# Mutating a minibinder against a DUF3467 protein

Target, a DUF3467 domain-containing protein from Thermoprotei: MSLPRFELKRSEGYRVVHASGALVSLNPNEGTIIFFVDRPSPRVNPDGSMSVEVIERELLVEVKLSPVGFKSLAMALLGNIQEFERRAGEIRIQPGIERRERDLSI

Starting design, a 74-residue minibinder: SELKELIEQYKELGFKVKITENKNGILTISAIRKDGSTITLVTNLNDYGPKSDEDVMRLITAHARSHLEFIKSQ

Modelled complex:
């Protein structure tokens, strides 16, 4: 018997998404990652000016994993971040903006 | 406050809630059951530029409200 080989195939629904955040859950039966994007919904005020009254949270894709698969993905993500930062320096979200760490747990 | 009221609603659903913002502006809201099951929102508060502390608290409250509504829809 010859060794098996992998064939790469993109699903019919394959698409690229750009996410601004995620909803992530884990329980004994499964892990879930939902990527979303927040979109401002501008509105014209009575005086003719524009304002943002609503931010629409659009859920883009939901991925379900076994708990082991979820843990393995998290470990891989952390490993990639660590290697990247070792070579290219710390990842910063907005350079030059200082924020304070907050903990609001009750 | 509205945030305190939302935290009570989490508790009524059986969740302990943890809300953190790190130095880079990443907001994490975790709803945690006694068995360790979690539902966590992760988002970047910096998407709309620099904000006062008051504006940040309003955003955190809005995110918590949205997170709680998501939990209820499950």
């Amino acid at each position: 018997m010859s060794l098996p080989r992998f064939e790469l195939k993109r699903s019919e629904g394959y698409r690229v998404v750009h996410a601004s955040g995620a909803l992530v859950s884990l329980n004994p039966n499964e892990g879930t990652i939902i990527f979303f994007v927040d979109r401002p919904s501008p509105r014209v005020n009575p005086d003719g000016s524009m304002s943002v009254e609503v931010i629409e949270r659009e859920l883009l894709v939901e991925v379900k994993l076994s708990p082991v698969g979820f843990k393995s993905l998290a470990m891989a993500l952390l490993g990639n971040i660590q290697e990247f930062e070792r070579r290219a320096g710390e990842i910063r979200i907005q350079p030059g903006i200082e924020r304070r760490e907050r903990d609001l747990s009750i | 406050s509205e945030l305190k009221e939302l935290i009570e609603q989490y508790k009524e659903l059986g969740f302990k809630v943890k809300i953190t913002e790190n130095k880079n502006g990443i907001l994490t809201i975790s709803a945690i059951r006694k068995d360790g099951s979690t539902i966590t929102l992760v988002t970047n508060l910096n998407d709309y530029g620099p904000k006062s502390d008051e504006d940040v608290m309003r955003l955190i409250t809005a995110h918590a409200r949205s997170h709680l509504e998501f939990i209820k829809s499950q």

The site combines a target sheet, including the strand from S20 to N27, with a long loop near the target's C-terminus. The binder's third strand pairs with the target strand, and its first strand runs along the loop.

All structures and changes in binding described here are computed, not measured. Mutations always refer to the binder, and each variant is made from and compared with the working design, the best so far.

## 1. V42E

Problem: What does V42E, in the third strand, do to predicted affinity?

Solution: It lowers it, and the starting design stays. Both residues form a backbone hydrogen bond with target A22, so the contacts do not explain the drop. Valine's stronger preference for strands may matter.

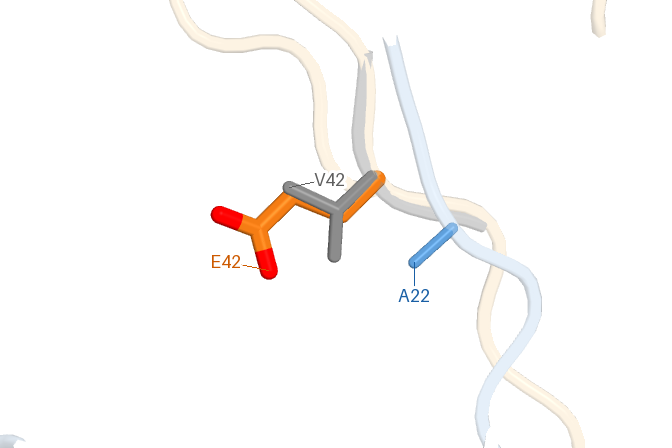
V42E beside target A22, with the old side chain gray, the new one orange and target residues blue. In every panel, a dashed line is a polar contact in that particular model; only those that persist from model to model count as bonds in the text.

## 2. K16R and L41M

Problem: K16R changes the first strand and L41M the third. How does the variant fare?

Solution: Predicted affinity is lower, so neither is kept. Methionine lies against target L23 and F36 as leucine does, while arginine loses lysine's faint contact with target I106. Binder T40 gains packing on target V24, but binder I26 leaves target I93. Neither mutation can be singled out.

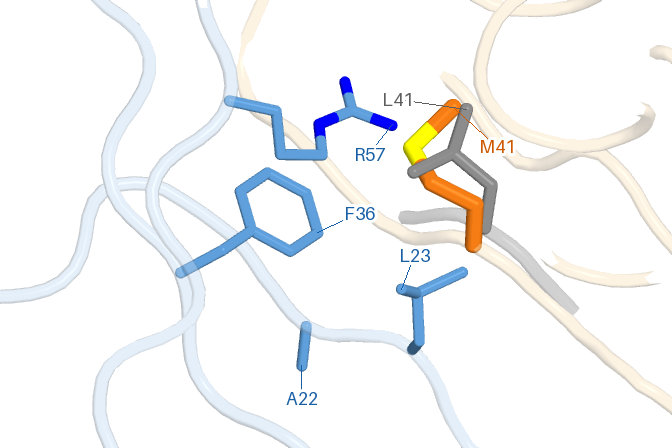
L41M with target A22, L23, F36 and R57.

## 3. E21K and G49D

Problem: What follows from E21K in the first strand plus G49D in a loop?

Solution: Predicted affinity is far lower, and both are dropped. In the working design, E21 forms salt bridges with target R99 and R102, and G49 grazes R99. The variant cannot be placed reliably on the target. Lysine facing arginines suggests repulsion, though losing the flexible glycine could contribute.

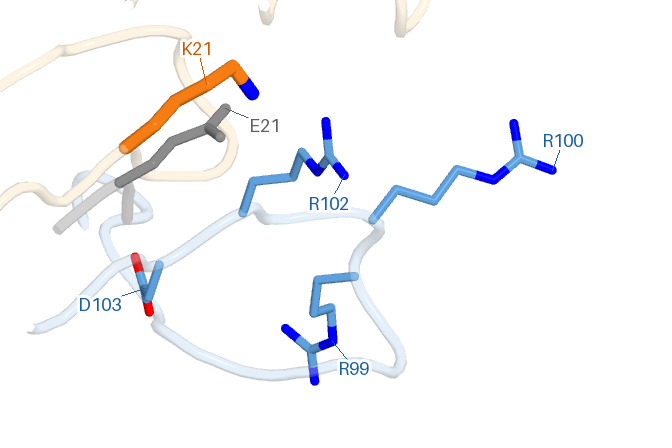
E21K with target R99, R100, R102 and D103.

## 4. N46D and F70R

Problem: How does the loop mutation N46D fare with F70R in the second helix?

Solution: The pair gives lower predicted affinity and is discarded. Aspartate replaces a hydrogen bond to target R99 with a salt bridge and touches target Q94. Phenylalanine rests on target L23 and I34, whereas arginine keeps only L23, and binder S66 loses its hydrogen bond to target R57. A charge probably suits that hydrophobic patch poorly.

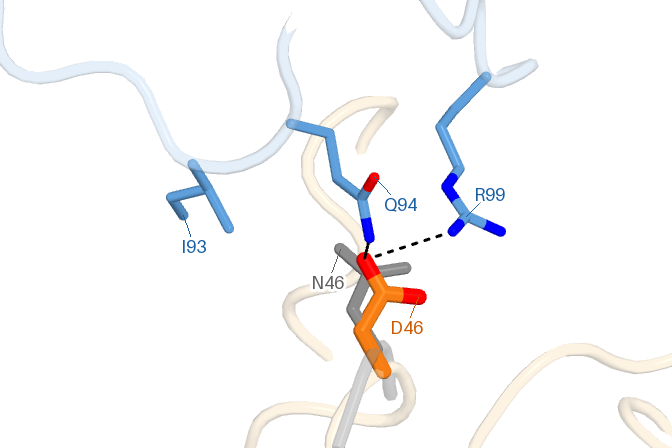
N46D with target I93, Q94 and R99.

## 5. I19Y, T40L and L41D

Problem: I19Y alters the first strand, while T40L and L41D alter the third. What is the result?

Solution: Predicted affinity is much lower, and the working design stands. The original residues all meet the target: I19 pairs with and packs against L104, T40 pairs with V24, and L41 covers L23 and F36. No dependable binding arrangement emerges for the variant. Burying aspartate against hydrophobic residues is a plausible cause, but it is not tested alone.

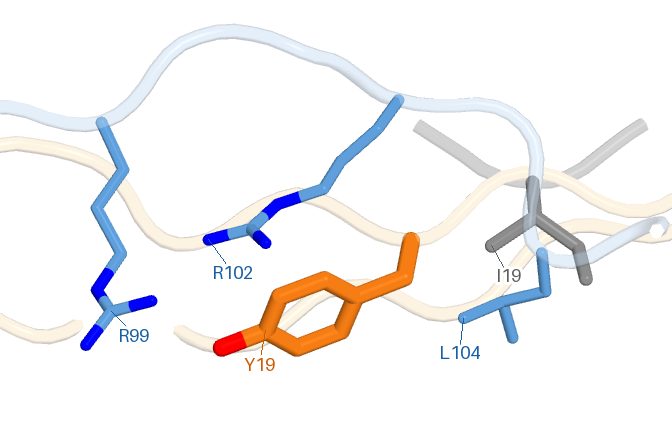
I19Y with target R99, R102 and L104.

## 6. N46D and F70Y

Problem: What happens when N46D is paired with F70Y?

Solution: Predicted affinity is about the same, and neither is adopted. Tyrosine preserves the packing on target L23 and I34, while aspartate only brushes target I93 and R99. Since variant 4 shares N46D, the comparison points to arginine as its liability and suggests that position 70 prefers an aromatic ring.

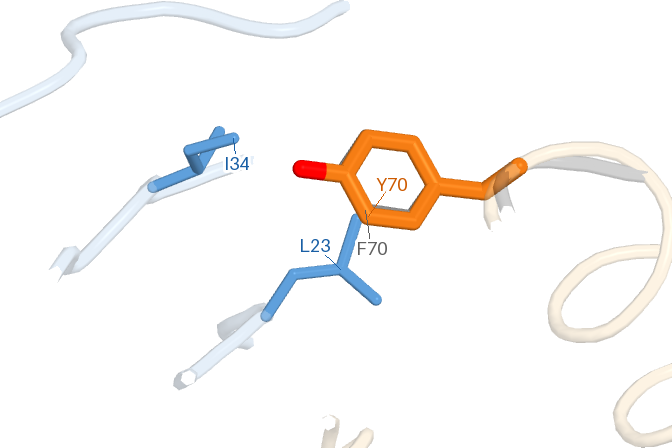
F70Y with target L23 and I34.

## 7. N22D

Problem: What is the effect of N22D, in the first strand?

Solution: Predicted affinity is higher, and N22D enters the working design. Both residues only skim the target loop around R99 and E101, but binder N24 gains hydrogen bonds to the backbone of target I91 and I93. The benefit may be indirect, through a better-seated binder loop or general attraction to this arginine-rich region.

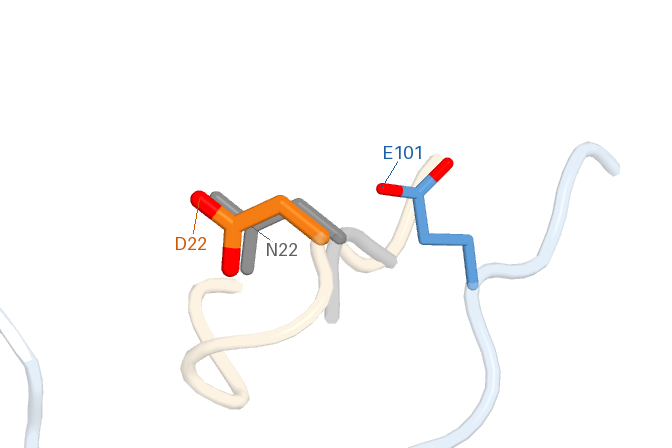
N22D beside target E101.

## 8. I19M, N24S and H63N

Problem: How do I19M in the first strand, N24S in a loop and H63N in the second helix fare together?

Solution: They leave predicted affinity essentially unchanged and are not carried forward. Methionine keeps the backbone pairing and packing with target L104, and asparagine takes over histidine's hydrogen bond to target R57. Serine still touches target I93 but loses the bonds to the I91 and I93 backbone, so these appear dispensable in this combination.

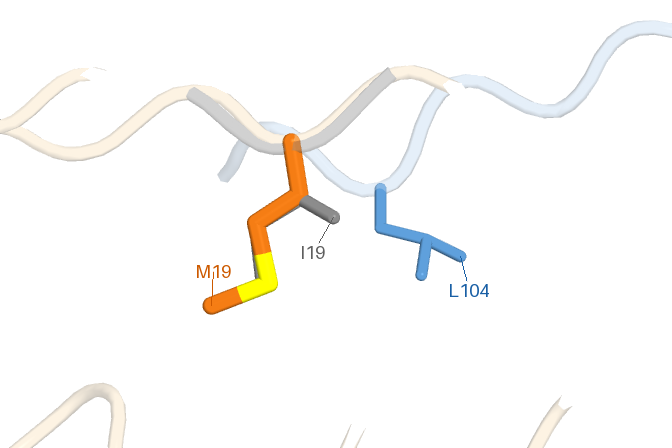
I19M beside target L104.

## 9. I19M and E21K

Problem: What does combining I19M with E21K do?

Solution: The variant has far lower predicted affinity and is rejected. Both positions keep their backbone pairing, but the salt bridges to target R99 and R102 vanish, as does packing on target R102 and L104. Binder N46 also loses its hydrogen bond to R99. Because I19M is tolerated in variant 8, charge reversal is the likelier cause.

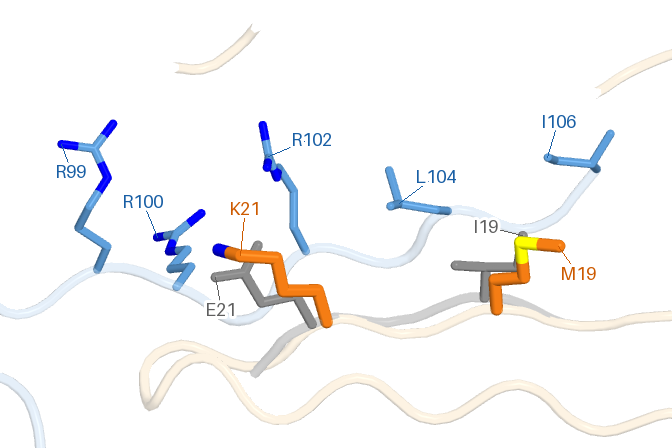
E21K and I19M with target R99, R100, R102, L104 and I106.

## 10. K11R

Problem: Does K11R, in the first helix, change predicted affinity?

Solution: Not appreciably, so K11 stays. Either side chain makes only glancing contact with target I106. Exchanging positive residues at the rim of the interface seems to matter little.

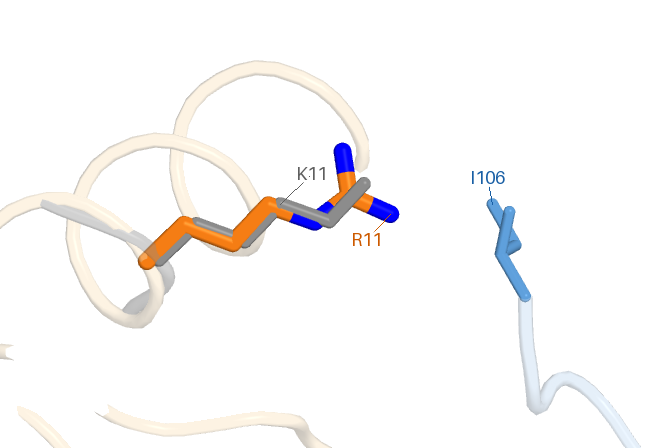
K11R beside target I106.

## 11. K23Q, N24T and G25Q

Problem: K23Q, N24T and G25Q rewrite the turn into the second strand. What follows?

Solution: Predicted affinity is lower, and the old turn remains. Glutamine 23 touches target I97 and R99 and removes a like charge near target R92, but gives up a salt bridge to target E90 and a backbone bond to R99. Threonine loses asparagine's bonds to target I91 and I93, and glutamine 25 makes only light contact. Binder E21 and N46 lose their polar links to R99, suggesting that the altered turn disturbs its neighbours.

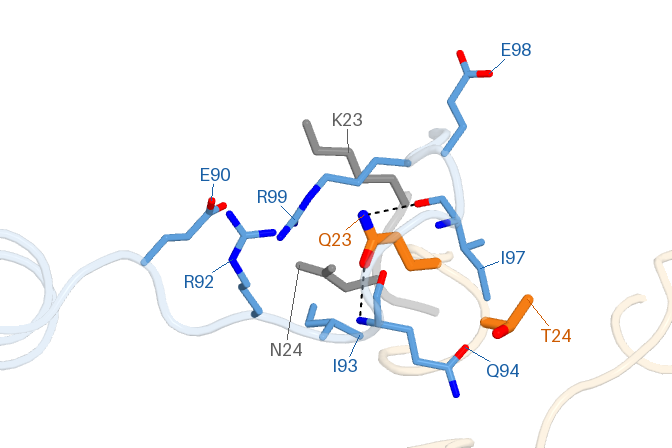
K23Q and N24T with target E90, R92, I93, Q94, I97, E98 and R99.

## 12. I39Y

Problem: How does I39Y, in the third strand, compare with the working design?

Solution: Its predicted affinity is lower, so I39 is retained. Both side chains sit against target S25, leaving no clear explanation in the contacts. The larger ring may simply fit less well.

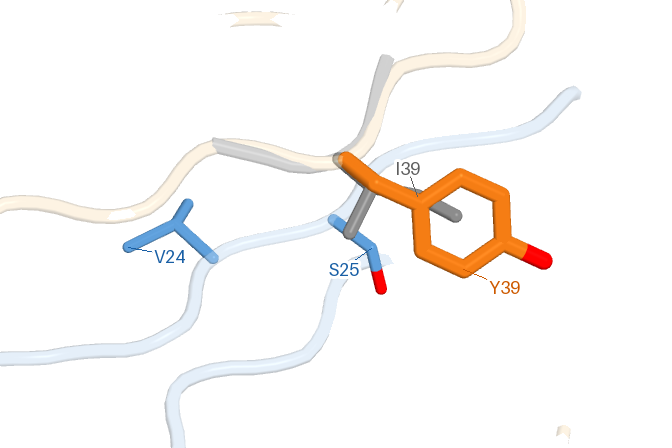
I39Y with target V24 and S25.

## 13. E21A

Problem: What does E21A do on its own?

Solution: It makes predicted affinity far lower and is not kept. Alanine loses the salt bridges to target R99 and R102 and the backbone bond to R102, merely grazing target R100 and E101. Binder N24 also releases the target backbone. Repulsion therefore cannot be the whole story at position 21: glutamate itself appears to hold the target loop in place.

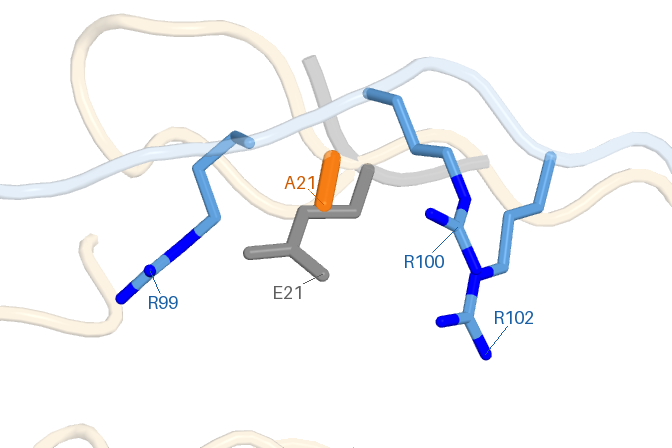
E21A with target R99, R100 and R102.

## 14. I60E

Problem: What is the outcome of I60E, in the second helix?

Solution: Predicted affinity is lower, and the working design is unchanged. Glutamate trades packing on target L104 for a salt bridge with target R102, while binder E21 loses its own bridge to that arginine. The new charge seems to compete for an occupied partner at the cost of a hydrophobic contact.

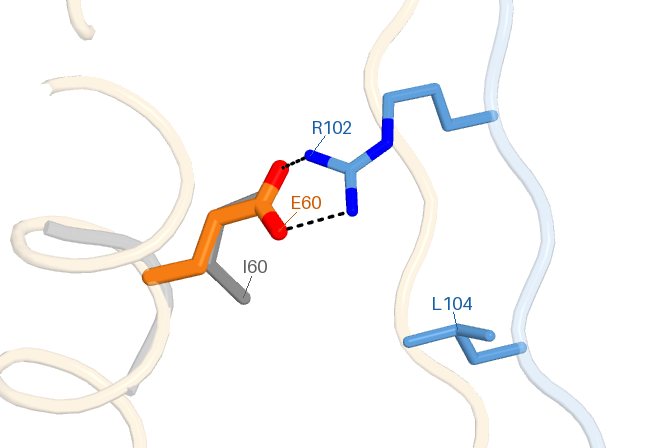
I60E with target R102 and L104.

## 15. T28M and S66D

Problem: How does T28M in the second strand fare with S66D in the second helix?

Solution: The pair gives higher predicted affinity, and both join the working design. Aspartate turns serine's hydrogen bond with target R57 into a salt bridge, and binder Y48 gains packing on target P40. Position 28 has no lasting target contact in either form. The salt bridge is an appealing explanation, although neither mutation is tested separately.

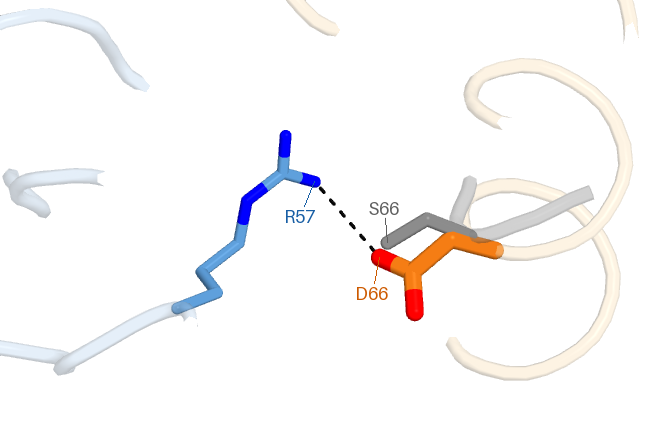
S66D beside target R57.

## 16. K51E, D53E and I60V

Problem: What results from K51E in a loop, with D53E and I60V in the second helix?

Solution: Predicted affinity is higher, and the working design takes all three. Glutamate 51 just reaches target I97. Position 53 keeps its salt bridge to target R102 but loses the one to R100, and valine preserves the packing on target L104. Binder I19 gains contact with target S105, while binder V56 and M57 lose packing. A more negative surface near the target's arginines may help, but individual contributions are unresolved.

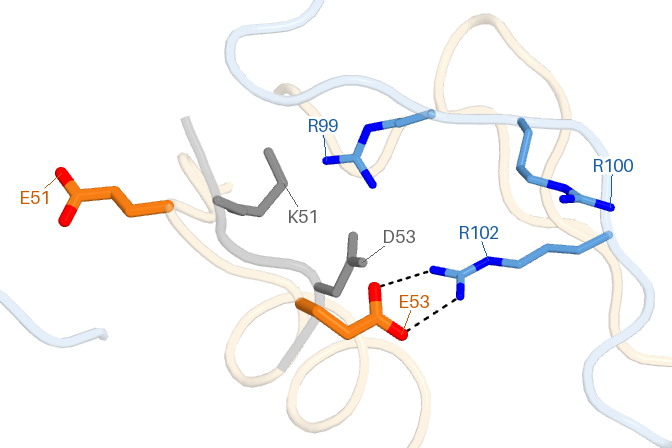
D53E and K51E with target R99, R100 and R102.

## 17. R33Y, T43P and H67L

Problem: Consider R33Y in the second strand, T43P in the third and H67L in the second helix. How do they fare?

Solution: Predicted affinity is far lower, so none is adopted. Position 33 stays clear of the target, while 43 and 67 only brush its sheet, before and after. Yet the binder shifts, and its I19 loses the backbone bonds to target L104 and S105. Proline lacks a backbone NH and may distort the strand, though the other mutations could share responsibility.

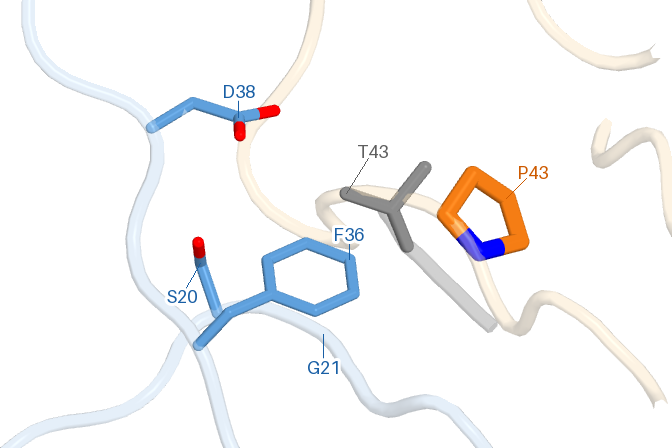
T43P with target S20, G21, F36 and D38.

## 18. D22N and T43P

Problem: What happens when D22N, restoring the starting residue, accompanies T43P?

Solution: This variant has lower predicted affinity and is set aside. Both positions remain in light contact with the target. Binder L45 gains a backbone bond to target S20, but binder Y48 loses its hydrogen bond to target D38, and binder T20 leaves target D103. Undoing the gain of variant 7 and introducing proline are both plausible causes.

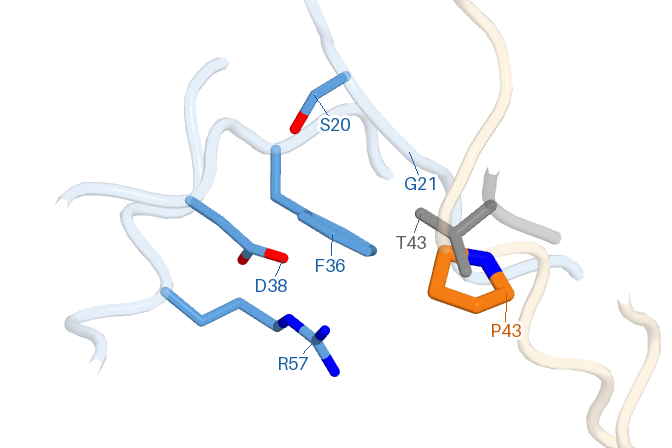
T43P with target S20, G21, F36, D38 and R57.

## 19. E21D

Problem: How does E21D affect predicted affinity?

Solution: It comes out lower, though less severely than with alanine, and E21 stays. Aspartate retains the salt bridges to target R99 and R102 but loses the backbone bond and packing with R102. Binder I19 also loses its hold on target S105. The shorter side chain apparently cannot reach the arginines while preserving the backbone pairing.

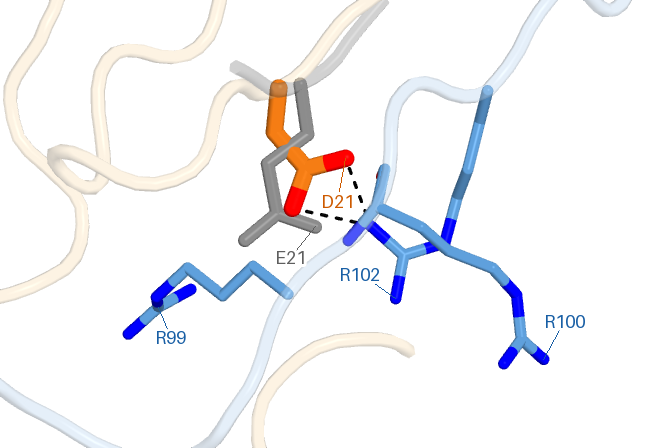
E21D with target R99, R100 and R102.

## The final design

The best design overall is variant 16, which carries N22D, T28M, K51E, D53E, I60V and S66D. Its predicted affinity is far higher than that of the start, and its interface is modelled with confidence.

Final sequence: SELKELIEQYKELGFKVKITEDKNGILMISAIRKDGSTITLVTNLNDYGPESEEDVMRLVTAHARDHLEFIKSQ

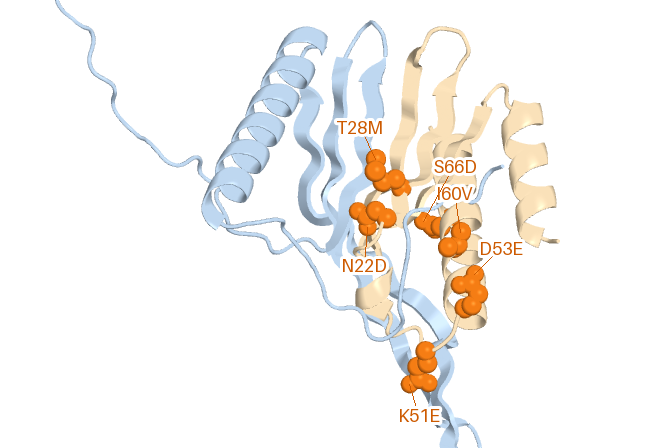
The final complex, with the target pale blue, the binder pale orange and side chains that differ from the start as orange spheres.

## What this target wants

The predictions favor a binder that pairs backbones on two fronts: T38, T40 and V42 with target L26, V24 and A22, and I19 and E21 with target L104 and R102.

They also favor acidic side chains facing the target's arginines. The clearest case is glutamate at 21, where both charge and length appear to matter. Aspartate at 22 helps on its own, while E53 near target R102 and D66 near target R57 belong to favorable combinations.

Hydrophobic patches are best matched in kind: leucine at 41 against target L23 and F36, an aromatic ring at 70 against target L23 and I34, and aliphatic residues at 19 and 60 against target L104.

The predictions argue against replacing E21, putting glutamate at 42 or 60, and enlarging position 39 to tyrosine. With less certainty, they disfavor charges at 41 and 70, proline at 43, and wholesale changes to the turn at 23–25.